# Substitutions in a nanobody against ribosomal protein S24e

The target is archaeal 30S ribosomal protein S24e.

Target sequence: MSLVDSKLVENKLVGRREVIAKISFTKPITRDEAKQLIAAHLNVDPARVVVRKIVYRTGSRLVDVYANVYNRVEDVKVFEPLYILVRNKLAERPKK

Starting nanobody: QVQLQESGGGLVQAGGSLRLSCAASERIDSFLAMGWFRQGPGKEREFAAAIFLRVEVTYYADSVKGRFTISRDNDKNTVYLQMNSLKPDDTAVYYCAAVRRLGNRRFNDAEGYDYWGQGTQVTVSS

The two are predicted to dock like this:
């Protein structure tokens, strides 16, 4: 898999870049693989990257990955809801 | 304790090639990134190359791009720097570095790395 294209919009109010990455693939990609590839491409720690959604296109070997890339690691848990943090393995759901 | 050991340095004529090795005391796939930095005479330590180990993305300083190739062998816990078309300006002590979490740091800054080797001298004669 490789990153083919990306579009970035800076959100200075929150201190993050909002990214749509186009990734070519040969097998379905995991959320973690997408996170790692985006982080490596943007020269940041994966802990600063939150994958919001992964959208496959019918008849294409391209996927659109919607991600937030925070300026600081500590901002992730401030601005991302718990269910997104759990999907990205940045938090665990409480258990009883 | 993580240990990094460079080898493969030496004296080479301009236009020649060397391959540096950096052997780690543990699995390299436990690191986020490993890289090579170099410090020439009278200069500050500068970034040369890095590899992200989870997705095998590589980065190069402009001064070495096209001449140097970073690679890895997970089975040997080793990262390599293949240096081709060497120039006298490439003369430096080359340091291997590794990091597990960058936090807010950058992988192309020396401050982004937590573990360092002792360095290996590369000397390129004209």
């Amino acid at each position: 898999m490789s990153l083919v294209d990306s579009k970035l919009v800076e959100n200075k109010l929150v201190g993050r870049r909002e990214v749509i990455a186009k990734i070519s693939f040969t097998k379905p990609i995991t959320r973690d693989e997408a996170k790692q590839l985006i982080a490596a491409h943007l020269n940041v720690d994966p802990a600063r990257v939150v994958v919001r959604k992964i959208v496959y296109r019918t008849g294409s070997r391209l996927v659109d990955v919607y991600a937030n890339v925070y300026n600081r690691v500590e901002d992730v848990k401030v601005f991302e809801p718990l269910y997104i943090l759990v999907r990205n393995k940045l938090a665990e759901r409480p258990k009883k | 304790q993580v240990q990094l050991q460079e080898s493969g340095g030496g004296l080479v004529q301009a236009g020649g090639s060397l391959r540096l090795s950096c052997a780690a005391s543990e699995r390299i796939d436990s690191f986020l990134a490993m890289g090579w930095f170099r410090q020439g005479p009278g200069k500050e330590r500068e970034f040369a190359a890095a590899i992200f180990l989870r997705v095998e993305v590589t980065y190069y300083a402009d001064s070495v791009k096209g001449r140097f190739t970073i690679s890895r062998d997970n089975d040997k816990n080793t990262v390599y720097l293949q240096m081709n078309s060497l120039k006298p300006d490439d003369t430096a002590v080359y340091y291997c570095a590794a990091v597990r979490r960058l936090g807010n740091r950058r992988f192309n800054d020396a401050e982004g790395y937590d573990y360092w080797g002792q360095g290996t001298q590369v000397t390129v004669s004209s």

All structures and binding changes here are computed predictions, not laboratory measurements.

## Leucine 102 to tyrosine, asparagine 108 to aspartate

Both substitutions fall in the nanobody's CDR3 loop (numbering is sequential). Leu102 packs against target Asp45 and hydrogen-bonds to it through its own backbone, while Asn108 hydrogen-bonds to target Asn43. Predicted binding is much weaker, with no reliable placement on the target. Either substitution could be responsible.

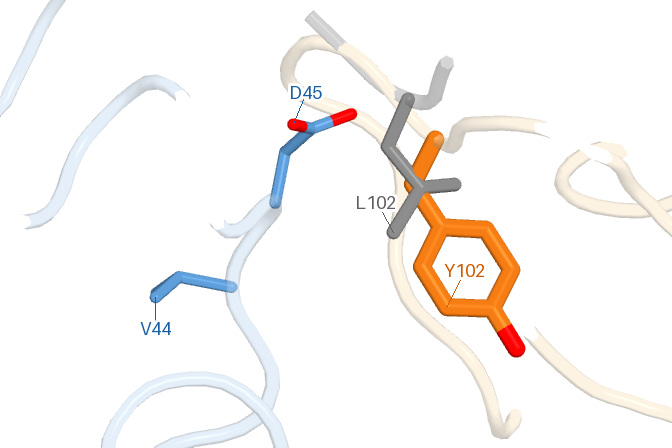
Leucine 102 to tyrosine near target Val44 and Asp45, with the old side chain gray, the new orange and the target blue. These views use one predicted model apiece and draw its polar contacts as dashes; the discussion ignores those that don't recur across predictions.

## Tyrosine 59 to glutamine, phenylalanine 107 to tyrosine

Tyr59 in CDR2 lies against target Ala40 and His41, hydrogen-bonding to their backbone. Phe107 in CDR3 holds target Asn43 by packing and a backbone hydrogen bond. The modelled interaction is about unchanged, so the starting sequence remains the working design. Gln59 only grazes the target, while Tyr107 packs and hydrogen-bonds with target Asn43.

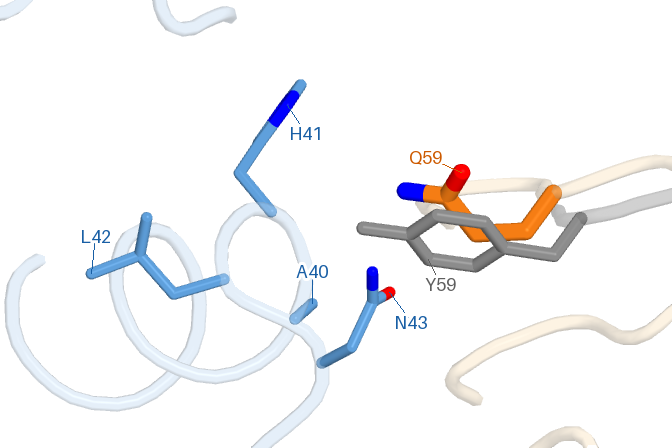
Tyrosine 59 to glutamine near target Ala40, His41 and Asn43.

## Valine 57 to leucine

Val57 in CDR2 rests on target Ala40. Lengthening it brings a large predicted loss and no dependable pose. The spot may be too tight for an extra carbon.

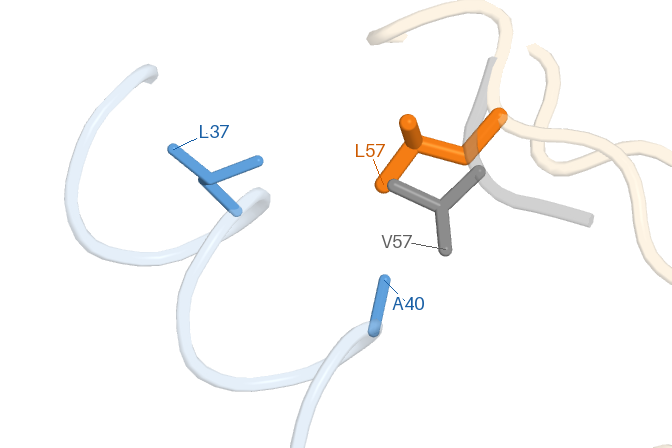
Valine 57 to leucine near target Leu37 and Ala40.

## Phenylalanine 107 to tyrosine

This variant only adds a hydroxyl to the ring against target Asn43. The modelled interaction gets weaker, and the placement becomes uncertain. Tyr107 is tolerated alongside Gln59, which suggests these two binder positions influence each other.

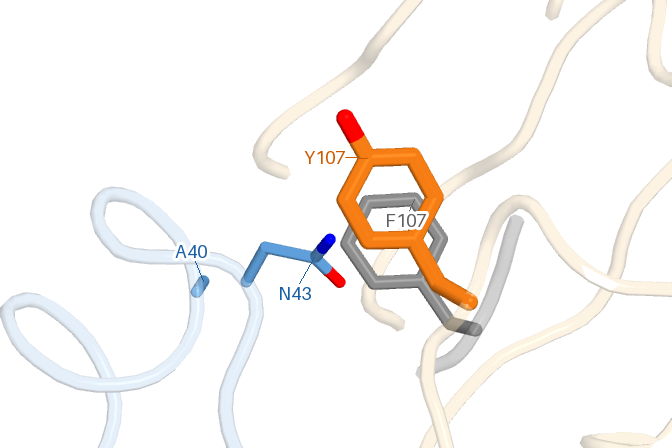
Phenylalanine 107 to tyrosine near target Ala40 and Asn43.

## Arginine 101 to lysine

Arg101 in CDR3 just brushes target Asp45. With lysine, predicted binding holds level, and the substitution is not kept. Lys101 retains the charge and the glancing contact, probably explaining the tolerance, while binder Val57 picks up target His41.

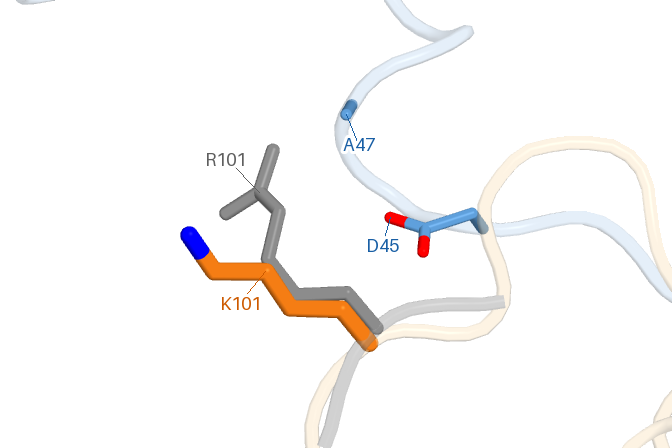
Arginine 101 to lysine near target Asp45 and Ala47.

## Arginine 101 to methionine, leucine 102 to serine

Both original residues meet target Asp45, the arginine lightly and the leucine closely. The predicted loss is large, and no convincing complex forms. Losing the positive charge, the leucine's packing or both could explain it.

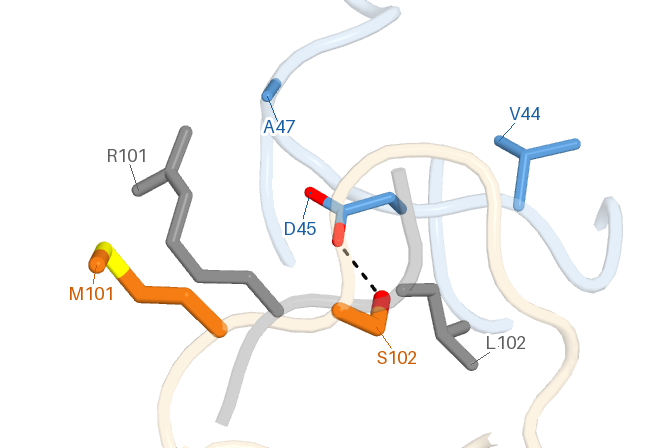
Arginine 101 to methionine and leucine 102 to serine near target Val44, Asp45 and Ala47.

## Leucine 102 to glutamate

Here an acid replaces the hydrophobic side chain against target Asp45. Predicted binding is far weaker. There is no trustworthy pose to inspect, but repulsion between the carboxylates plausibly compounds the lost packing.

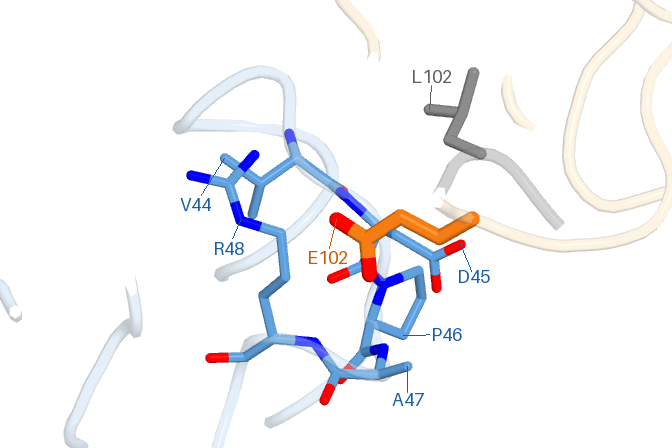
Leucine 102 to glutamate, overlaid on the earlier pose, near target Val44 through Arg48.

## Leucine 32 to threonine, arginine 101 to lysine

Leu32 in CDR1 sits against target Pro46, and Arg101 skims target Asp45. The modelled interaction gets weaker, without a settled pose. Since Lys101 alone is neutral, suspicion falls on the shorter, more polar Thr32.

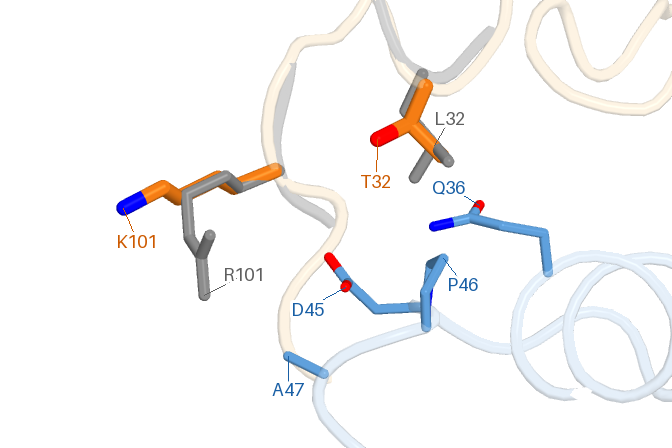
Leucine 32 to threonine and arginine 101 to lysine near target Asp45 and Pro46.

## Tyrosine 59 to asparagine

A short amide replaces the ring covering target Ala40 and His41. The result is a predicted gain, and this becomes the working design. Asn59 hydrogen-bonds to target Asn43, which gains packing from binder Phe52 but loses its bond to binder Phe107's backbone. Asparagine's length may position its amide better than glutamine's does.

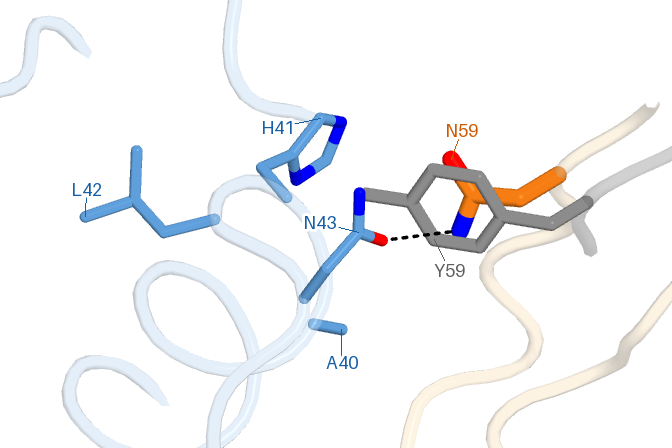
Tyrosine 59 to asparagine near target Ala40, His41 and Asn43.

## Leucine 32 to methionine

Leu32 now touches both target Asp45 and Pro46. With methionine, predicted binding is much weaker, and the nanobody cannot be placed reliably. No contacts are available to explain why.

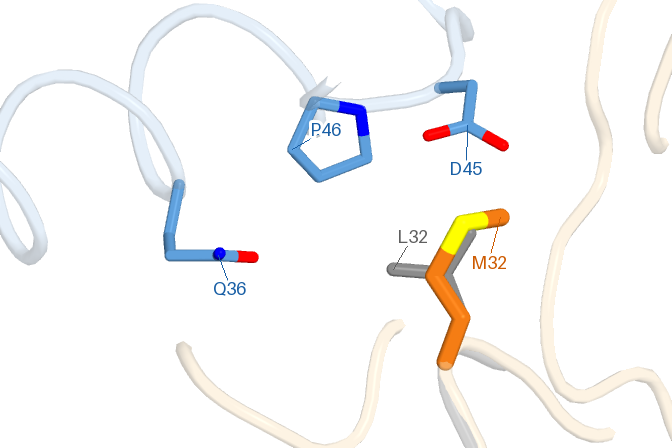
Leucine 32 to methionine near target Gln36, Asp45 and Pro46.

## Leucine 32 to methionine, phenylalanine 107 to alanine

The same substitution now accompanies removal of the ring lying on target Asn43. The modelled interaction gets much stronger, and both substitutions enter the working design.

Met32 keeps leucine's contacts. Ala107 still packs against target Asn43 and makes a backbone-to-backbone hydrogen bond with it. Binder Asn59 adds packing there and a bond to target Ala40's backbone, while binder Phe52 reaches target Val44 and binder Val55 leaves target Leu37. Removing the ring may let the loops settle around target Asn43. Alanine reverses the outcome of methionine alone, but its effect without methionine is untested.

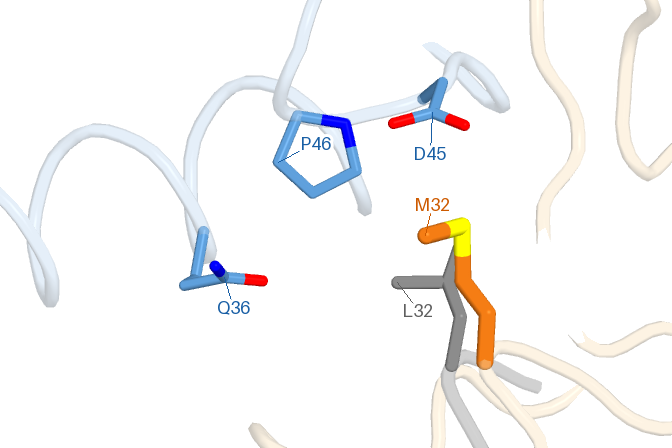
Leucine 32 to methionine in the paired variant, near target Gln36, Asp45 and Pro46.

## Valine 57 to asparagine, leucine 102 to asparagine

Two hydrophobic residues turn polar: Val57, against target Ala40 and His41, and Leu102, against target Val44 and Asp45. A large predicted loss follows. Asn102 hydrogen-bonds to target Asp45, and binder Arg101 gains a salt bridge there, but packing thins at both substituted positions and at binder residues 52, 59 and 107. The new polar contacts apparently cannot compensate.

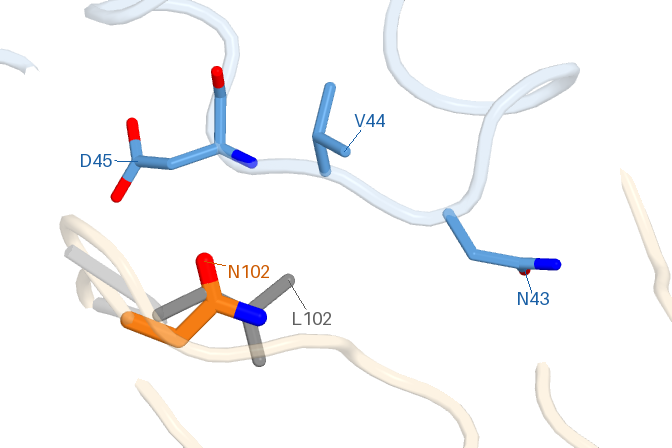
Leucine 102 to asparagine near target Asn43, Val44 and Asp45.

## Alanine 110 to proline

Ala110 in CDR3 has no consistent target contact. With proline, predicted binding is far weaker and the pose changes. Pro110 makes no steady contact either, so its restricted backbone may act by reshaping the loop.

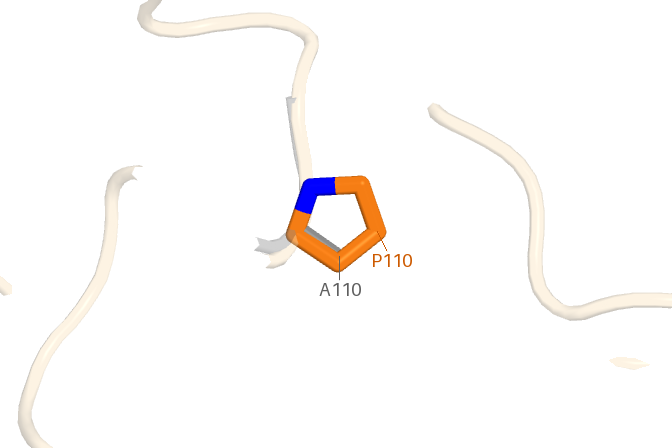
Alanine 110 to proline, with the old binder overlaid on the new pose.

## Valine 57 to serine

A small hydroxyl side chain replaces the valine on target Ala40 and His41. The modelled interaction gets much weaker. The nanobody docks differently, with Ser57 merely grazing target Met1 and Leu37. Together with the leucine result, this suggests that both size and hydrophobicity matter here.

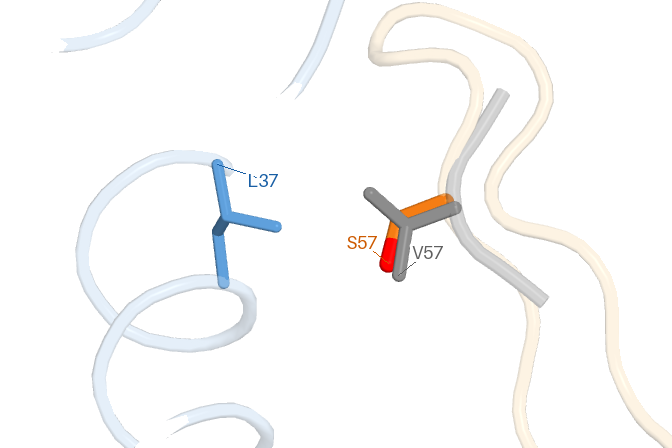
Valine 57 to serine near target Leu37, with the old binder overlaid on the new pose.

## Phenylalanine 52 to isoleucine

Phe52 in CDR2 spans target Ala40, Asn43 and Val44. Isoleucine gives a large predicted loss. In the altered pose it meets target Gln36 instead, perhaps because a branched chain cannot cover the same surface as a flat ring.

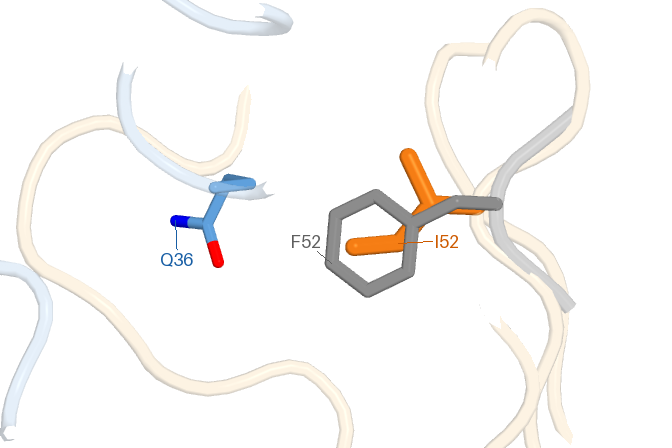
Phenylalanine 52 to isoleucine near target Gln36, with the old binder overlaid on the new pose.

## Phenylalanine 52 to lysine

The same ring gives way to a flexible, charged chain. Predicted binding is much weaker, with no credible pose. Lysine probably sacrifices the ring's packing while bringing a charge that is costly to bury.

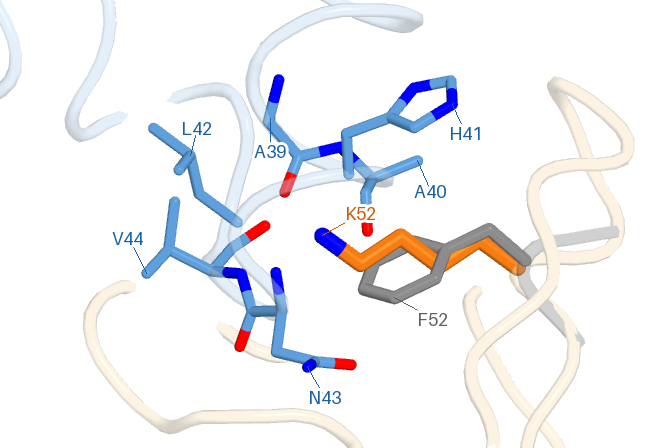
Phenylalanine 52 to lysine, overlaid on the earlier pose, near target Ala39 through Val44.

## Alanine 33 to valine

Ala33, beside Met32 in CDR1, has no lasting target contact. Predicted binding is stronger with valine, which joins the working design. Val33 also stays off the target, and binder Phe52 loses target Val44, so the contacts do not explain the gain. Better support within the nanobody is one possibility.

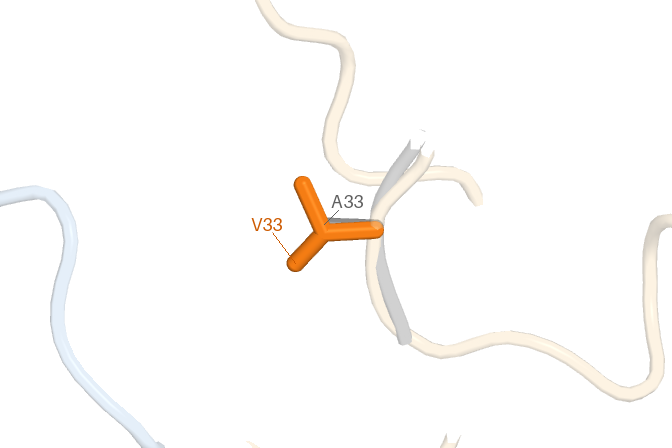
Alanine 33 to valine, with no target residue close enough to draw.

## Phenylalanine 52 to isoleucine, with Val33 present

Phe52 now rests on target Ala40 and Asn43. Replacing it again brings a large predicted loss. The pose shifts and Ile52 lands on target Glu33, reinforcing the inference that the ring helps locate the nanobody.

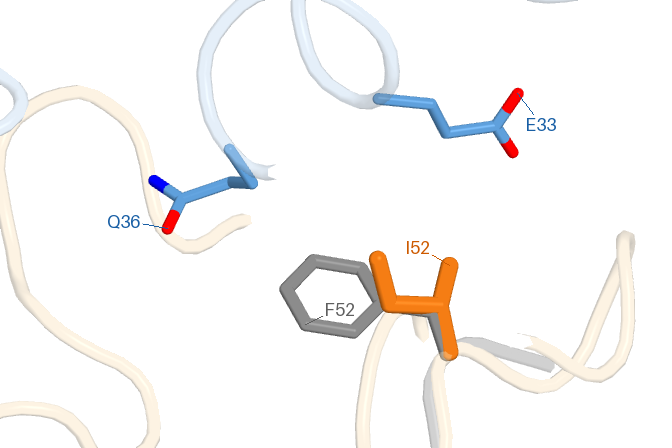
Phenylalanine 52 to isoleucine near target Glu33 and Gln36, with the old binder overlaid on the new pose.

## What the target wants from a binder

The best design combines leucine 32 to methionine, alanine 33 to valine, tyrosine 59 to asparagine and phenylalanine 107 to alanine. Its interface is confidently modelled, and predicted binding is much stronger than at the start.

Final sequence: QVQLQESGGGLVQAGGSLRLSCAASERIDSFMVMGWFRQGPGKEREFAAAIFLRVEVTNYADSVKGRFTISRDNDKNTVYLQMNSLKPDDTAVYYCAAVRRLGNRRANDAEGYDYWGQGTQVTVSS

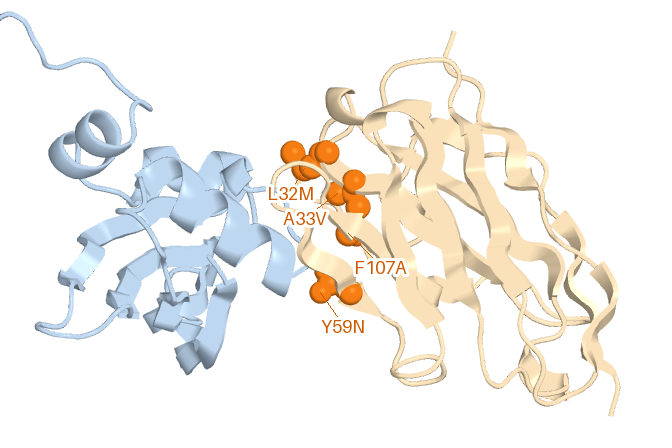
The final complex, with the target pale blue, the binder pale orange and substituted side chains as orange spheres.

The predictions favor close-fitting hydrophobic groups along target Ala40 to Pro46. The binder supplies an aromatic ring at 52, a compact valine at 57 and leucine at 102. Around target Asn43, they favor small binder residues: asparagine at 59 for hydrogen bonding, and alanine at 107 for backbone pairing. Binder Met32 covers target Asp45 and Pro46 but is favored only alongside Ala107, while Val33 appears to help indirectly.

Polar contacts complete the modelled interface. Target Asp45 engages the backbone of binder Leu102 and Gly103 and forms a salt bridge with binder Arg101. Binder Arg54 pairs with target Asp32, and binder Asn104 hydrogen-bonds to target Val73 and Glu74, although neither binder position is varied.

The predictions argue against making binder positions 52, 57 or 102 polar or charged, removing the ring at 52, enlarging 57 or putting proline at 110. They also favor testing substitutions in combination, since one that is costly alone can belong to a design with much stronger predicted binding.